# Side-chain changes in a minibinder against a DUF6036 protein

A tyrosine, flanked in sequence by an aspartate and a hydrophobic stretch of loop, marked the binding site on the target, a DUF6036 domain-containing protein from Rhodobacterales. Nothing was measured in the laboratory, and every structure and binding effect described here was a computational prediction.

Target sequence: MEQSKLMTALERHLEKLSERLGKLRAPLHAYLAGGVAVNYYTGHRMSDDVDMKWSHRFSIPPDLQIFEVPNPDDPSDIRLVTMDGGFSDVMGSFPPEWEENSPEICRVGDIVLHVMNPVDLAVSKVGRFQDRDREDIRELAAHGLIDPEKFEERLAEALDYFVGDTTFVKHNAADATEIVRNARSTPTFR

Starting 63-residue minibinder: MRLLTADEVYEGYDIMLDAADEFIDKNPDLTGEEILAAYKAVLKGFRALQKLYNKQQNEAAAQ

Modelled complex:
Amino acid sequence: MEQSKLMTALERHLEKLSERLGKLRAPLHAYLAGGVAVNYYTGHRMSDDVDMKWSHRFSIPPDLQIFEVPNPDDPSDIRLVTMDGGFSDVMGSFPPEWEENSPEICRVGDIVLHVMNPVDLAVSKVGRFQDRDREDIRELAAHGLIDPEKFEERLAEALDYFVGDTTFVKHNAADATEIVRNARSTPTFR
Amino acid sequence: MRLLTADEVYEGYDIMLDAADEFIDKNPDLTGEEILAAYKAVLKGFRALQKLYNKQQNEAAAQ
Repeated sequence: MEQSKLMTALERHLEKLSERLGKLRAPLHAYLAGGVAVNYYTGHRMSDDVDMKWSHRFSIPPDLQIFEVPNPDDPSDIRLVTMDGGFSDVMGSFPPEWEENSPEICRVGDIVLHVMNPVDLAVSKVGRFQDRDREDIRELAAHGLIDPEKFEERLAEALDYFVGDTTFVKHNAADATEIVRNARSTPTFR
Repeated sequence: MRLLTADEVYEGYDIMLDAADEFIDKNPDLTGEEILAAYKAVLKGFRALQKLYNKQQNEAAAQ
């Protein structure tokens, strides 16, 4: 599968970060979540920010907290994307050990880039469950990436850690499960 | 017993990371594998804080 413009730009940006950080004593693991992770799997989800969790703390230099995503088909279409280190998986429906279940997708110097697996990524959208989150779940399911039984299992695990209105999130969980089940009859064309 | 806030849970994670950084700095002969194991232990402790927070919220809602 060809990389999207967004993922290509992110990888190039991580090259700049890797050069700025220099040689590390241990690999720095980066765990991609949110809309950019959806873009990785679908190729076409636009996002204004990078949701990235890091294996250990460091300061992203201010000049590297934003990068450009050029459009070769329209040079006047330059999008700015932020990566400022403000992402947190405390307030959402992130399932336990999602970082350990995130496949590695590339290495850039001492940075090891992982992406949240599709089932956990869909689960992570249930806590907020706004229109974009619902669409993200539907798109991942439409790509044949979500086993409904695995989704239900991981969602139950995530709810053990959920912070917020538990009645509301259980309603979201039921709706999200229906989205996933309805999409499972859609064939994957490969 | 007072409820933890989300900010306090995140601050706890930062404190644990600071402790791991200090341990690693004091032990310059640790291998890369041992350094990653130290950060993995921090992550496990952070998950325990998340579970404690969730339990407190559920107990408060149930009264």

The binder's first helix formed salt bridges with target Arg57, while its second ran from target Arg25 and Ala26 to that tyrosine, Tyr161. Each variant was made by mutating the baseline, the best binder design up to that point.

## 1. Position 32

The first variant had alanine in place of Gly32, a second-helix residue that grazed target Arg25 and Ala26. It was predicted to bind worse and was discarded. No reliable complex emerged, so crowding by the added methyl group remained only a possible cause.

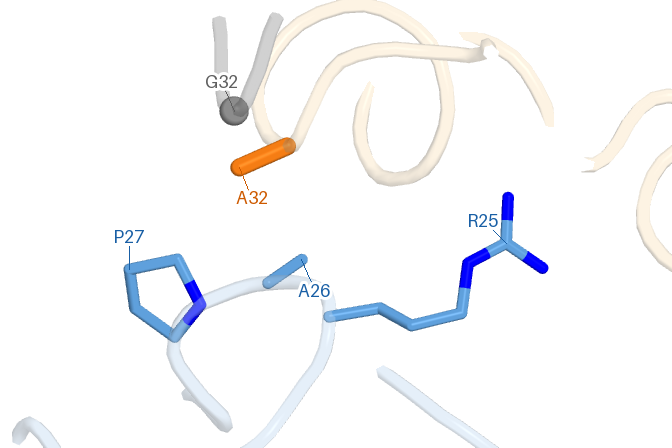
Alanine (orange) in place of Gly32 (gray), with target Arg25, Ala26 and Pro27 (blue). Only one of the repeated predictions is pictured each time, with dashes for its possible hydrogen bonds; the text counts only contacts that most of the models share.

## 2. Positions 6 and 28

Glycine in place of Ala6 accompanied valine in place of Pro28. The first-helix alanine had brushed target Met91, and the loop proline target Arg25. Predicted binding was essentially unchanged, and neither mutation was kept. Gly6 remained marginal, while Val28 hydrogen-bonded to target Arg25 through its backbone.

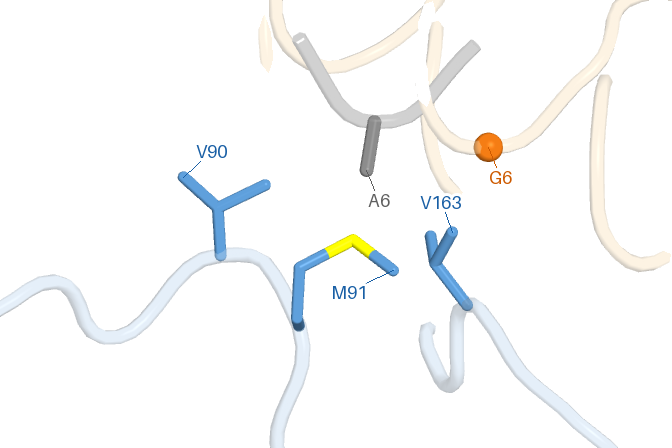
Glycine in place of Ala6, with target Val90, Met91 and Val163.

## 3. Positions 30 and 54

This variant carried valine in place of Leu30, a loop residue skimming target Arg25, and aspartate in place of Asn54. That second-helix asparagine had rested against target Asp160 and Tyr161 and hydrogen-bonded to the Phe162 backbone. The pair underperformed in silico and was dropped. The binder could not be placed reliably; aspartate may have been repelled by target Asp160, though the loop mutation could also have contributed.

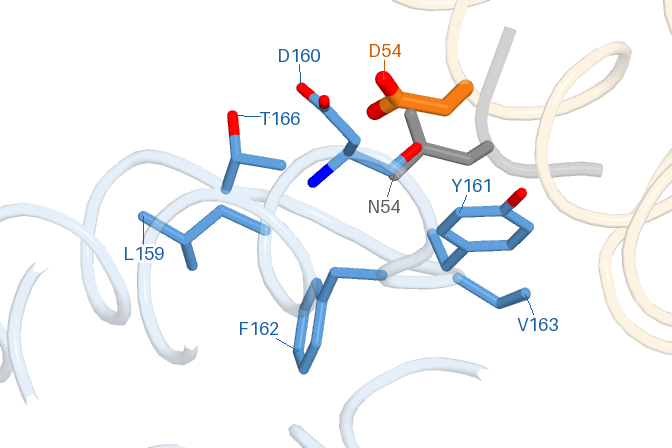
Aspartate in place of Asn54, with target Asp160, Tyr161 and Phe162.

## 4. Position 47

Tyrosine was tried in place of Arg47, which from the middle of the second helix had formed salt bridges with target Asp89 and Glu99, close to the target's positive Lys53. The mutation was predicted to boost binding greatly, and the variant became the baseline.

Tyr47 lay against target Pro96, Glu97 and Tyr161, hydrogen-bonding to Glu99 and the Glu97 backbone. The ring probably supplied packing and polar contacts while removing a repulsion. Elsewhere, binder Tyr10 gained a hydrogen bond to the target's Asp89 backbone, and binder Phe46 lost its packing against target Val90.

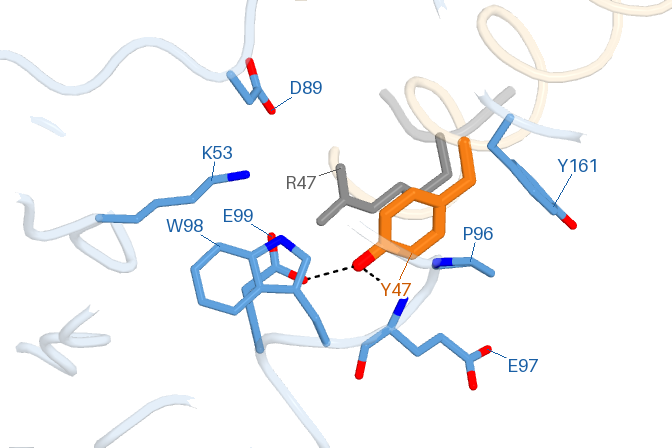
Tyrosine in place of Arg47, with target Lys53, Pro96, Glu97, Glu99 and Tyr161.

## 5. Positions 6, 43 and 59

The mutations were proline in place of Ala6, arginine in place of Leu43 and alanine in place of Glu59. Ala6 had grazed target Val163; on the second helix, Leu43 had leaned on target Glu99 and Glu59 had no lasting partner. The variant was inferior by the score, so the baseline stood.

Pro6 packed against target Val163, and Arg43 paired with target Asp89 near the like-charged Lys53. Binder Tyr10 lost its hydrogen bond and binder Leu36 changed partners, leaving no clear single cause.

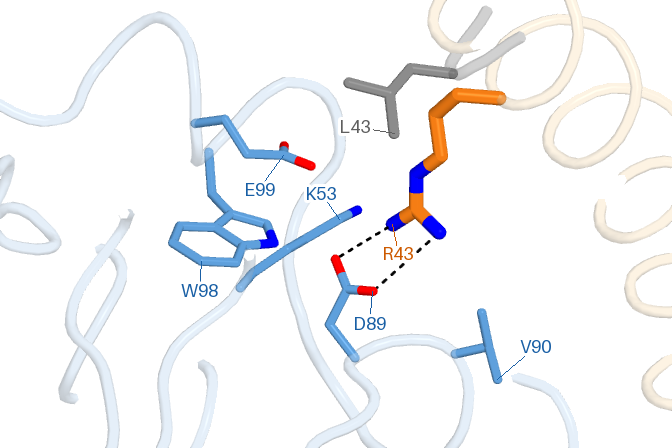
Arginine in place of Leu43, with target Lys53, Asp89 and Glu99.

## 6. Positions 21, 46 and 50

Glutamate in place of Asp21 was combined with valine in place of Phe46 and aspartate in place of Gln50. First-helix Asp21 had formed a salt bridge with target Arg57; on the second helix, Phe46 had brushed target Asp89, and Gln50 had rested on target Tyr161 and Val163. Expected to be a much weaker binder, the variant was set aside. It gave no dependable pose, though an acid near target Asp89 and the loss of an aromatic ring were plausible liabilities.

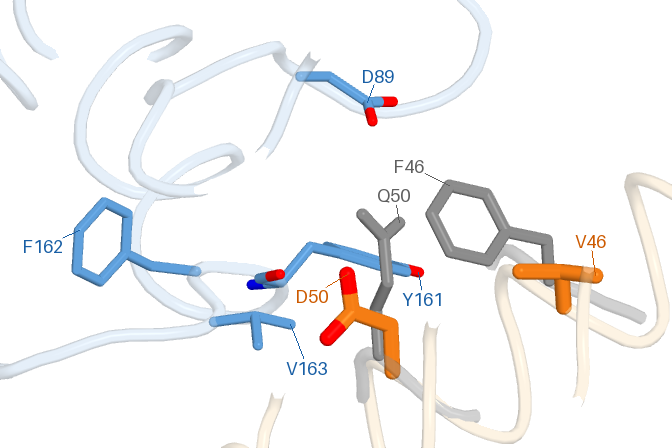
Aspartate in place of Gln50 and valine in place of Phe46, laid onto the earlier design's pose, with target Asp89, Tyr161 and Val163.

## 7. Positions 10, 35 and 43

Here glycine stood in place of Tyr10, leucine in place of Ile35 and methionine in place of Leu43. First-helix Tyr10 had engaged target Asp89, Val90 and Val163, second-helix Ile35 target Arg25 and Ala26, and Leu43 target Glu99. The combination was predicted to diminish binding and was not retained.

Gly10 and Met43 scarcely reached the target, and Leu35 kept only target Arg25. New packing elsewhere against target Val90 and Met91 apparently did not compensate.

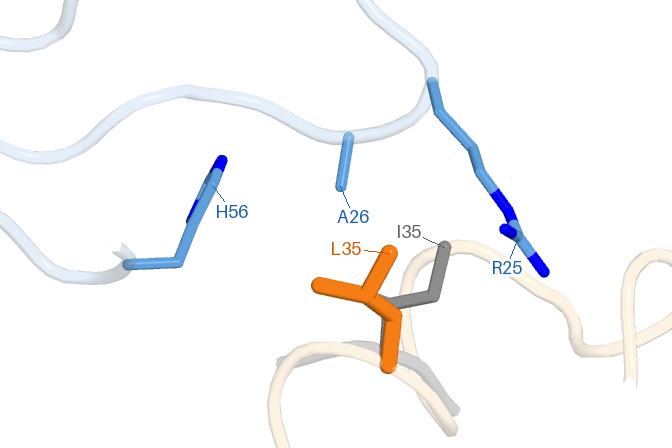
Leucine in place of Ile35, with target Arg25, Ala26 and His56.

## 8. Positions 50 and 51

The second helix received lysine in place of Gln50 and arginine in place of Lys51. Both old residues had touched target Tyr161, and Gln50 also Val163. This variant was far superior by the score, and both mutations were carried forward.

Lys50 kept the glutamine's packing partners, added target Val90 and hydrogen-bonded to the target backbone at Asp89 and Val90. Arg51 covered target Asp160 and Tyr161. Binder Val9 and Phe46 also met target Val90, and binder Asp14 paired with target Arg57, although Tyr10 lost its hydrogen bond. Lysine's long chain and amine probably suited a nonpolar surface ending in backbone carbonyls, but neither mutation was tested alone.

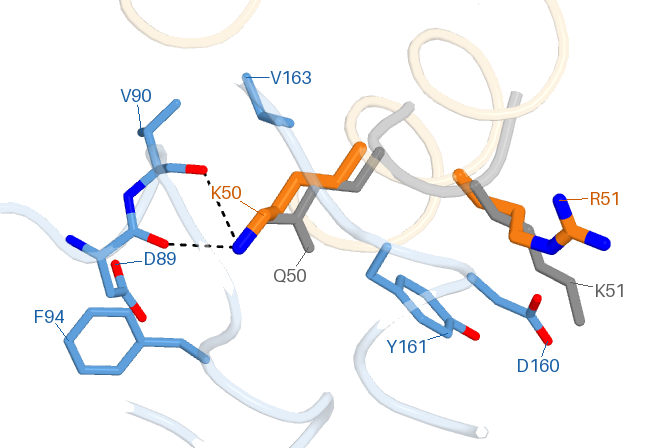
Lysine in place of Gln50 and arginine in place of Lys51, with target Asp89, Val90, Asp160 and Tyr161.

## 9. Position 13

Glycine was introduced in place of Tyr13, which had reached from the first helix to target Lys53. The variant underperformed in silico and was abandoned. Gly13 made no persistent contact, and binder Val9, Asp14 and Phe46 each lost an interaction, suggesting that the ring had supported its neighbors or that glycine loosened the helix.

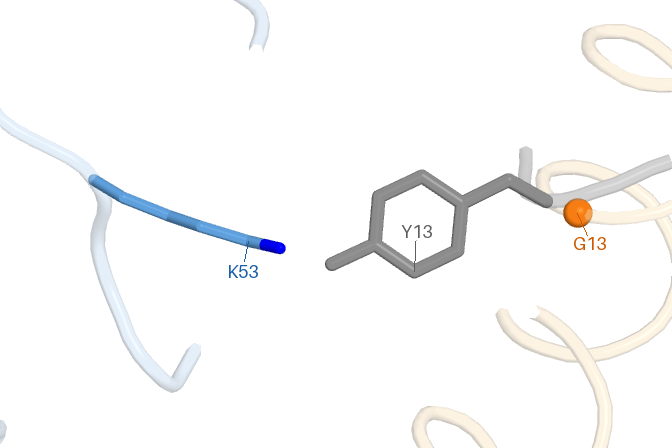
Glycine in place of Tyr13, with target Lys53.

## 10. Position 6

Proline in place of Ala6 was now tested alone, where alanine had lightly touched target Val90, Met91 and Val163. The variant was comparable by the score, and alanine stayed. Pro6 sat more closely against target Met91 and Val163, and was probably tolerated because it lay near the start of the helix.

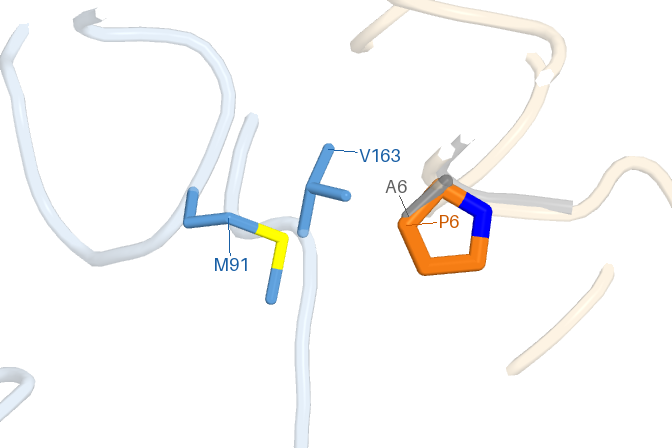
Proline in place of Ala6, with target Met91 and Val163.

## 11. Positions 6, 17 and 40

This variant had glutamate in place of the lightly engaged Ala6, lysine in place of Leu17 and leucine in place of Lys40. First-helix Leu17 had lain against target Arg57, and second-helix Lys40 had formed a salt bridge with target Glu100. It was predicted to bind far worse and went no further.

Glu6 met target Met91 and Val163, Leu40 merely packed against target Glu100, and Lys17 found no stable partner. Binder Asp21 also lost its bridge to target Arg57. Repulsion between Lys17 and that arginine may have compounded the loss of ion pairs.

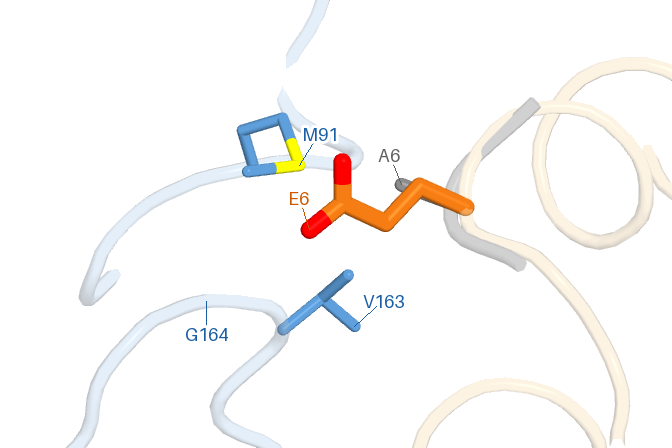
Glutamate in place of Ala6, with target Met91, Val163 and Gly164.

## 12. Positions 10 and 53

Isoleucine in place of Tyr10 came with aspartate in place of second-helix Tyr53; the rings had covered target Val90 and Val163, respectively. The result was expected to be a weaker binder, leaving the baseline unchanged. Ile10 preserved its contact, but Asp53 only skimmed the target's 162–164 loop, and binder Tyr13 left target Lys53. A short acid probably matched that hydrophobic loop poorly, although its effect was not isolated.

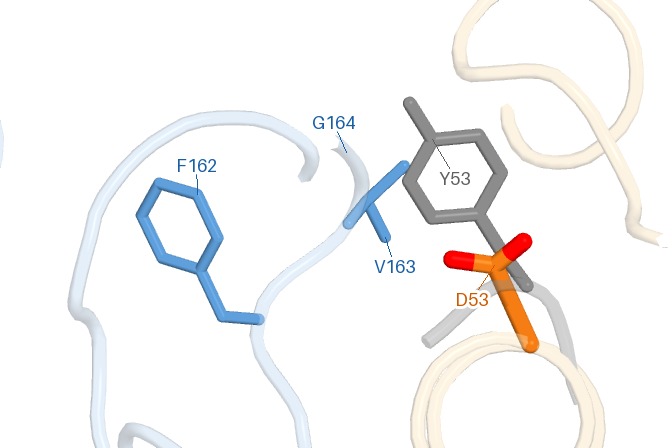
Aspartate in place of Tyr53, with target Phe162, Val163 and Gly164.

## 13. Positions 6, 17 and 47

Isoleucine in place of Ala6 and lysine in place of Leu17 joined phenylalanine in place of Tyr47. Ala6 had been peripheral, Leu17 had touched target Arg57, and Tyr47 had hydrogen-bonded to target Glu97 and Glu99. Together the mutations were predicted to diminish binding sharply, and none was kept.

No trustworthy complex was obtained. Removing the tyrosine hydroxyl could have mattered, but so could Lys17, which this variant shared with variant 11.

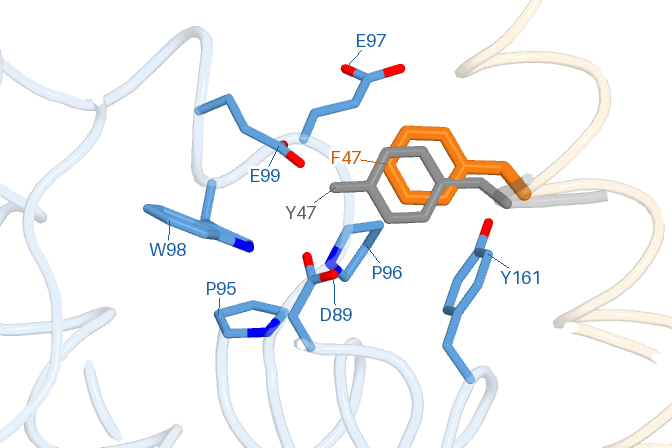
Phenylalanine in place of Tyr47, laid onto the earlier design's pose, with target Pro96, Glu97, Glu99 and Tyr161.

## 14. Positions 21, 51 and 54

The binder received glutamate in place of Asp21, lysine in place of Arg51 and arginine in place of Asn54. Asp21 had paired with target Arg57; the others had rested on target Asp160 and Tyr161, with Asn54 also bonding to the Leu159 and Phe162 backbone. The variant performed about equally in silico and was not adopted.

Glu21 kept the salt bridge, Lys51 retained only target Tyr161, and Arg54 hydrogen-bonded to the target backbone at Phe162 and Gly164. Gains and losses may have balanced.

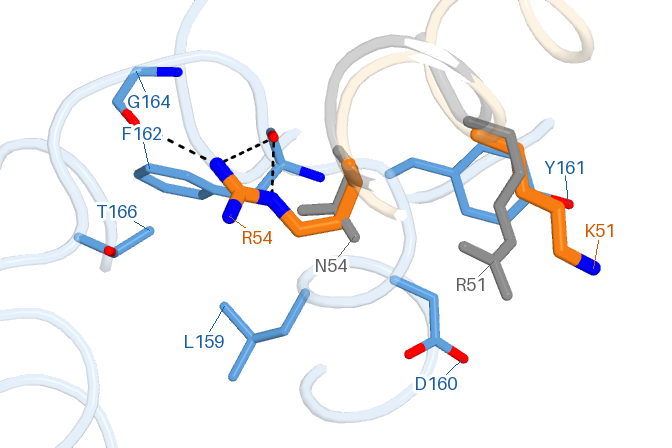
Arginine in place of Asn54 and lysine in place of Arg51, with target Asp160, Tyr161, Phe162 and Gly164.

## 15. Positions 32 and 50

Alanine in place of Gly32, beside target Arg25 and Ala26, was paired with glutamine in place of Lys50, which had bonded to the target's Asp89 and Val90 backbone. The variant was inferior by the score and was rejected.

Ala32 pressed against target Ala26, while Gln50 lacked the lysine's hydrogen bonds. That loss may have contributed, but the alanine alone had already underperformed in variant 1.

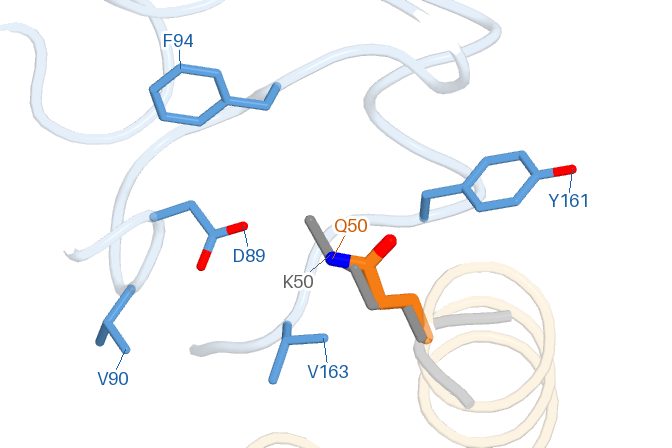
Glutamine in place of Lys50, with target Asp89, Val90, Tyr161 and Val163.

## 16. Positions 25 and 50

Tryptophan in place of Asp25, a first-helix residue grazing target Arg25, accompanied leucine in place of Lys50, which had spanned target Asp89, Val90, Tyr161 and Val163. The variant underperformed by a wide margin in silico, and the baseline held. Trp25 remained marginal, whereas Leu50 contacted only target Tyr161. Leucine's shorter reach and missing amine seemed the likelier cause.

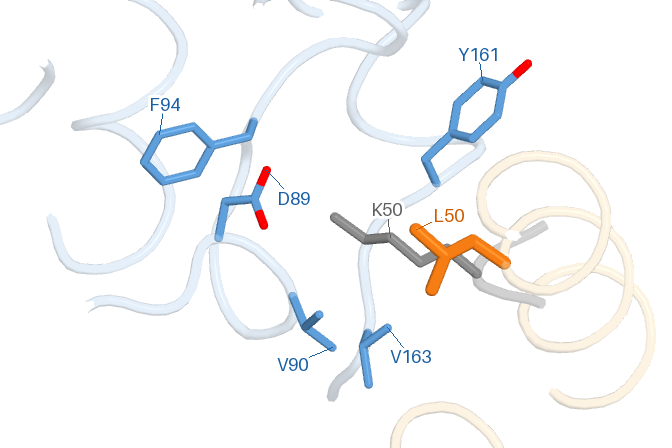
Leucine in place of Lys50, with target Asp89, Val90, Tyr161 and Val163.

## 17. Positions 43, 54 and 57

The second helix took arginine in place of Leu43, valine in place of Asn54 and arginine in place of Gln57. Leu43 had touched target Glu99, Asn54 had engaged target residues 159–162, and Gln57 had no regular partner. The variant was predicted to bind better and became the baseline.

Arg43 again lay near target Lys53, but bridged Glu99 as well as Asp89, perhaps offsetting the repulsion better than in variant 5. Val54 packed against target Asp160, Tyr161 and Phe162. The binder's new Arg57 hydrogen-bonded to the target backbone at Phe162 and Gly164 and reached Thr166. These gains apparently outweighed contacts lost by binder Tyr13 and Asp14, although no mutation could be credited individually.

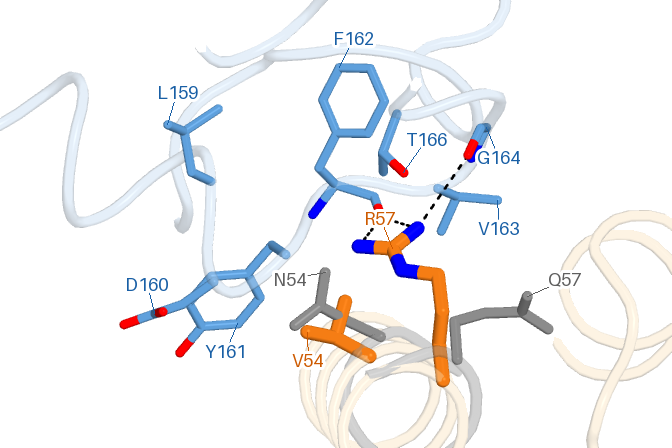
Valine in place of Asn54 and arginine in place of Gln57, with target Asp160, Tyr161, Phe162, Gly164 and Thr166.

## The resulting design and the target's preferences

Variant 17 was the best overall and was expected to be a much stronger binder than the starting design. Its retained mutations gave it Arg43, Tyr47, Lys50, Arg51, Val54 and Arg57, all on the second helix.

Final sequence: MRLLTADEVYEGYDIMLDAADEFIDKNPDLTGEEILAAYKAVRKGFYALKRLYVKQRNEAAAQ

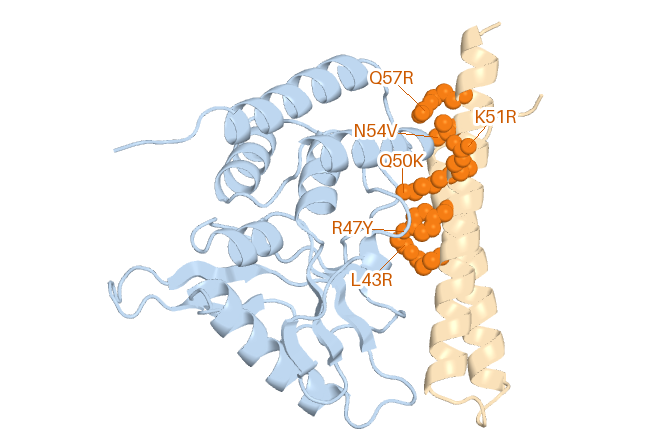
The final complex, with the target pale blue, the binder pale orange and side chains differing from the start as orange spheres.

The predictions favored a second helix that surrounded target Tyr161 with side chains able both to pack and to hydrogen-bond. The clearest case was tyrosine at binder position 47, facing target Pro96, Glu97 and Glu99. Next came lysine at 50, reaching the target's Asp89 and Val90 backbone, together with arginine at 51, which in the final model formed a salt bridge with target Asp160. Arginines at 43 and 57 and valine at 54 were favored as a group.

Around this core, the preferred binders kept glycine at 32, tyrosine at 13, and aromatic residues at 10, 46 and 53 against target Val90 and Val163. Binder Leu17 and acids at 18 and 21 flanked target Arg57, while binder Ile35 and Leu36 covered the target's 25–27 loop. Position 6 tolerated glycine or proline without benefit. The predictions argued against enlarging Gly32 or stripping the ring from Tyr13 and, from combined mutations only, against acids at 50, 53 or 54, leucine at 50 and lysine at 17.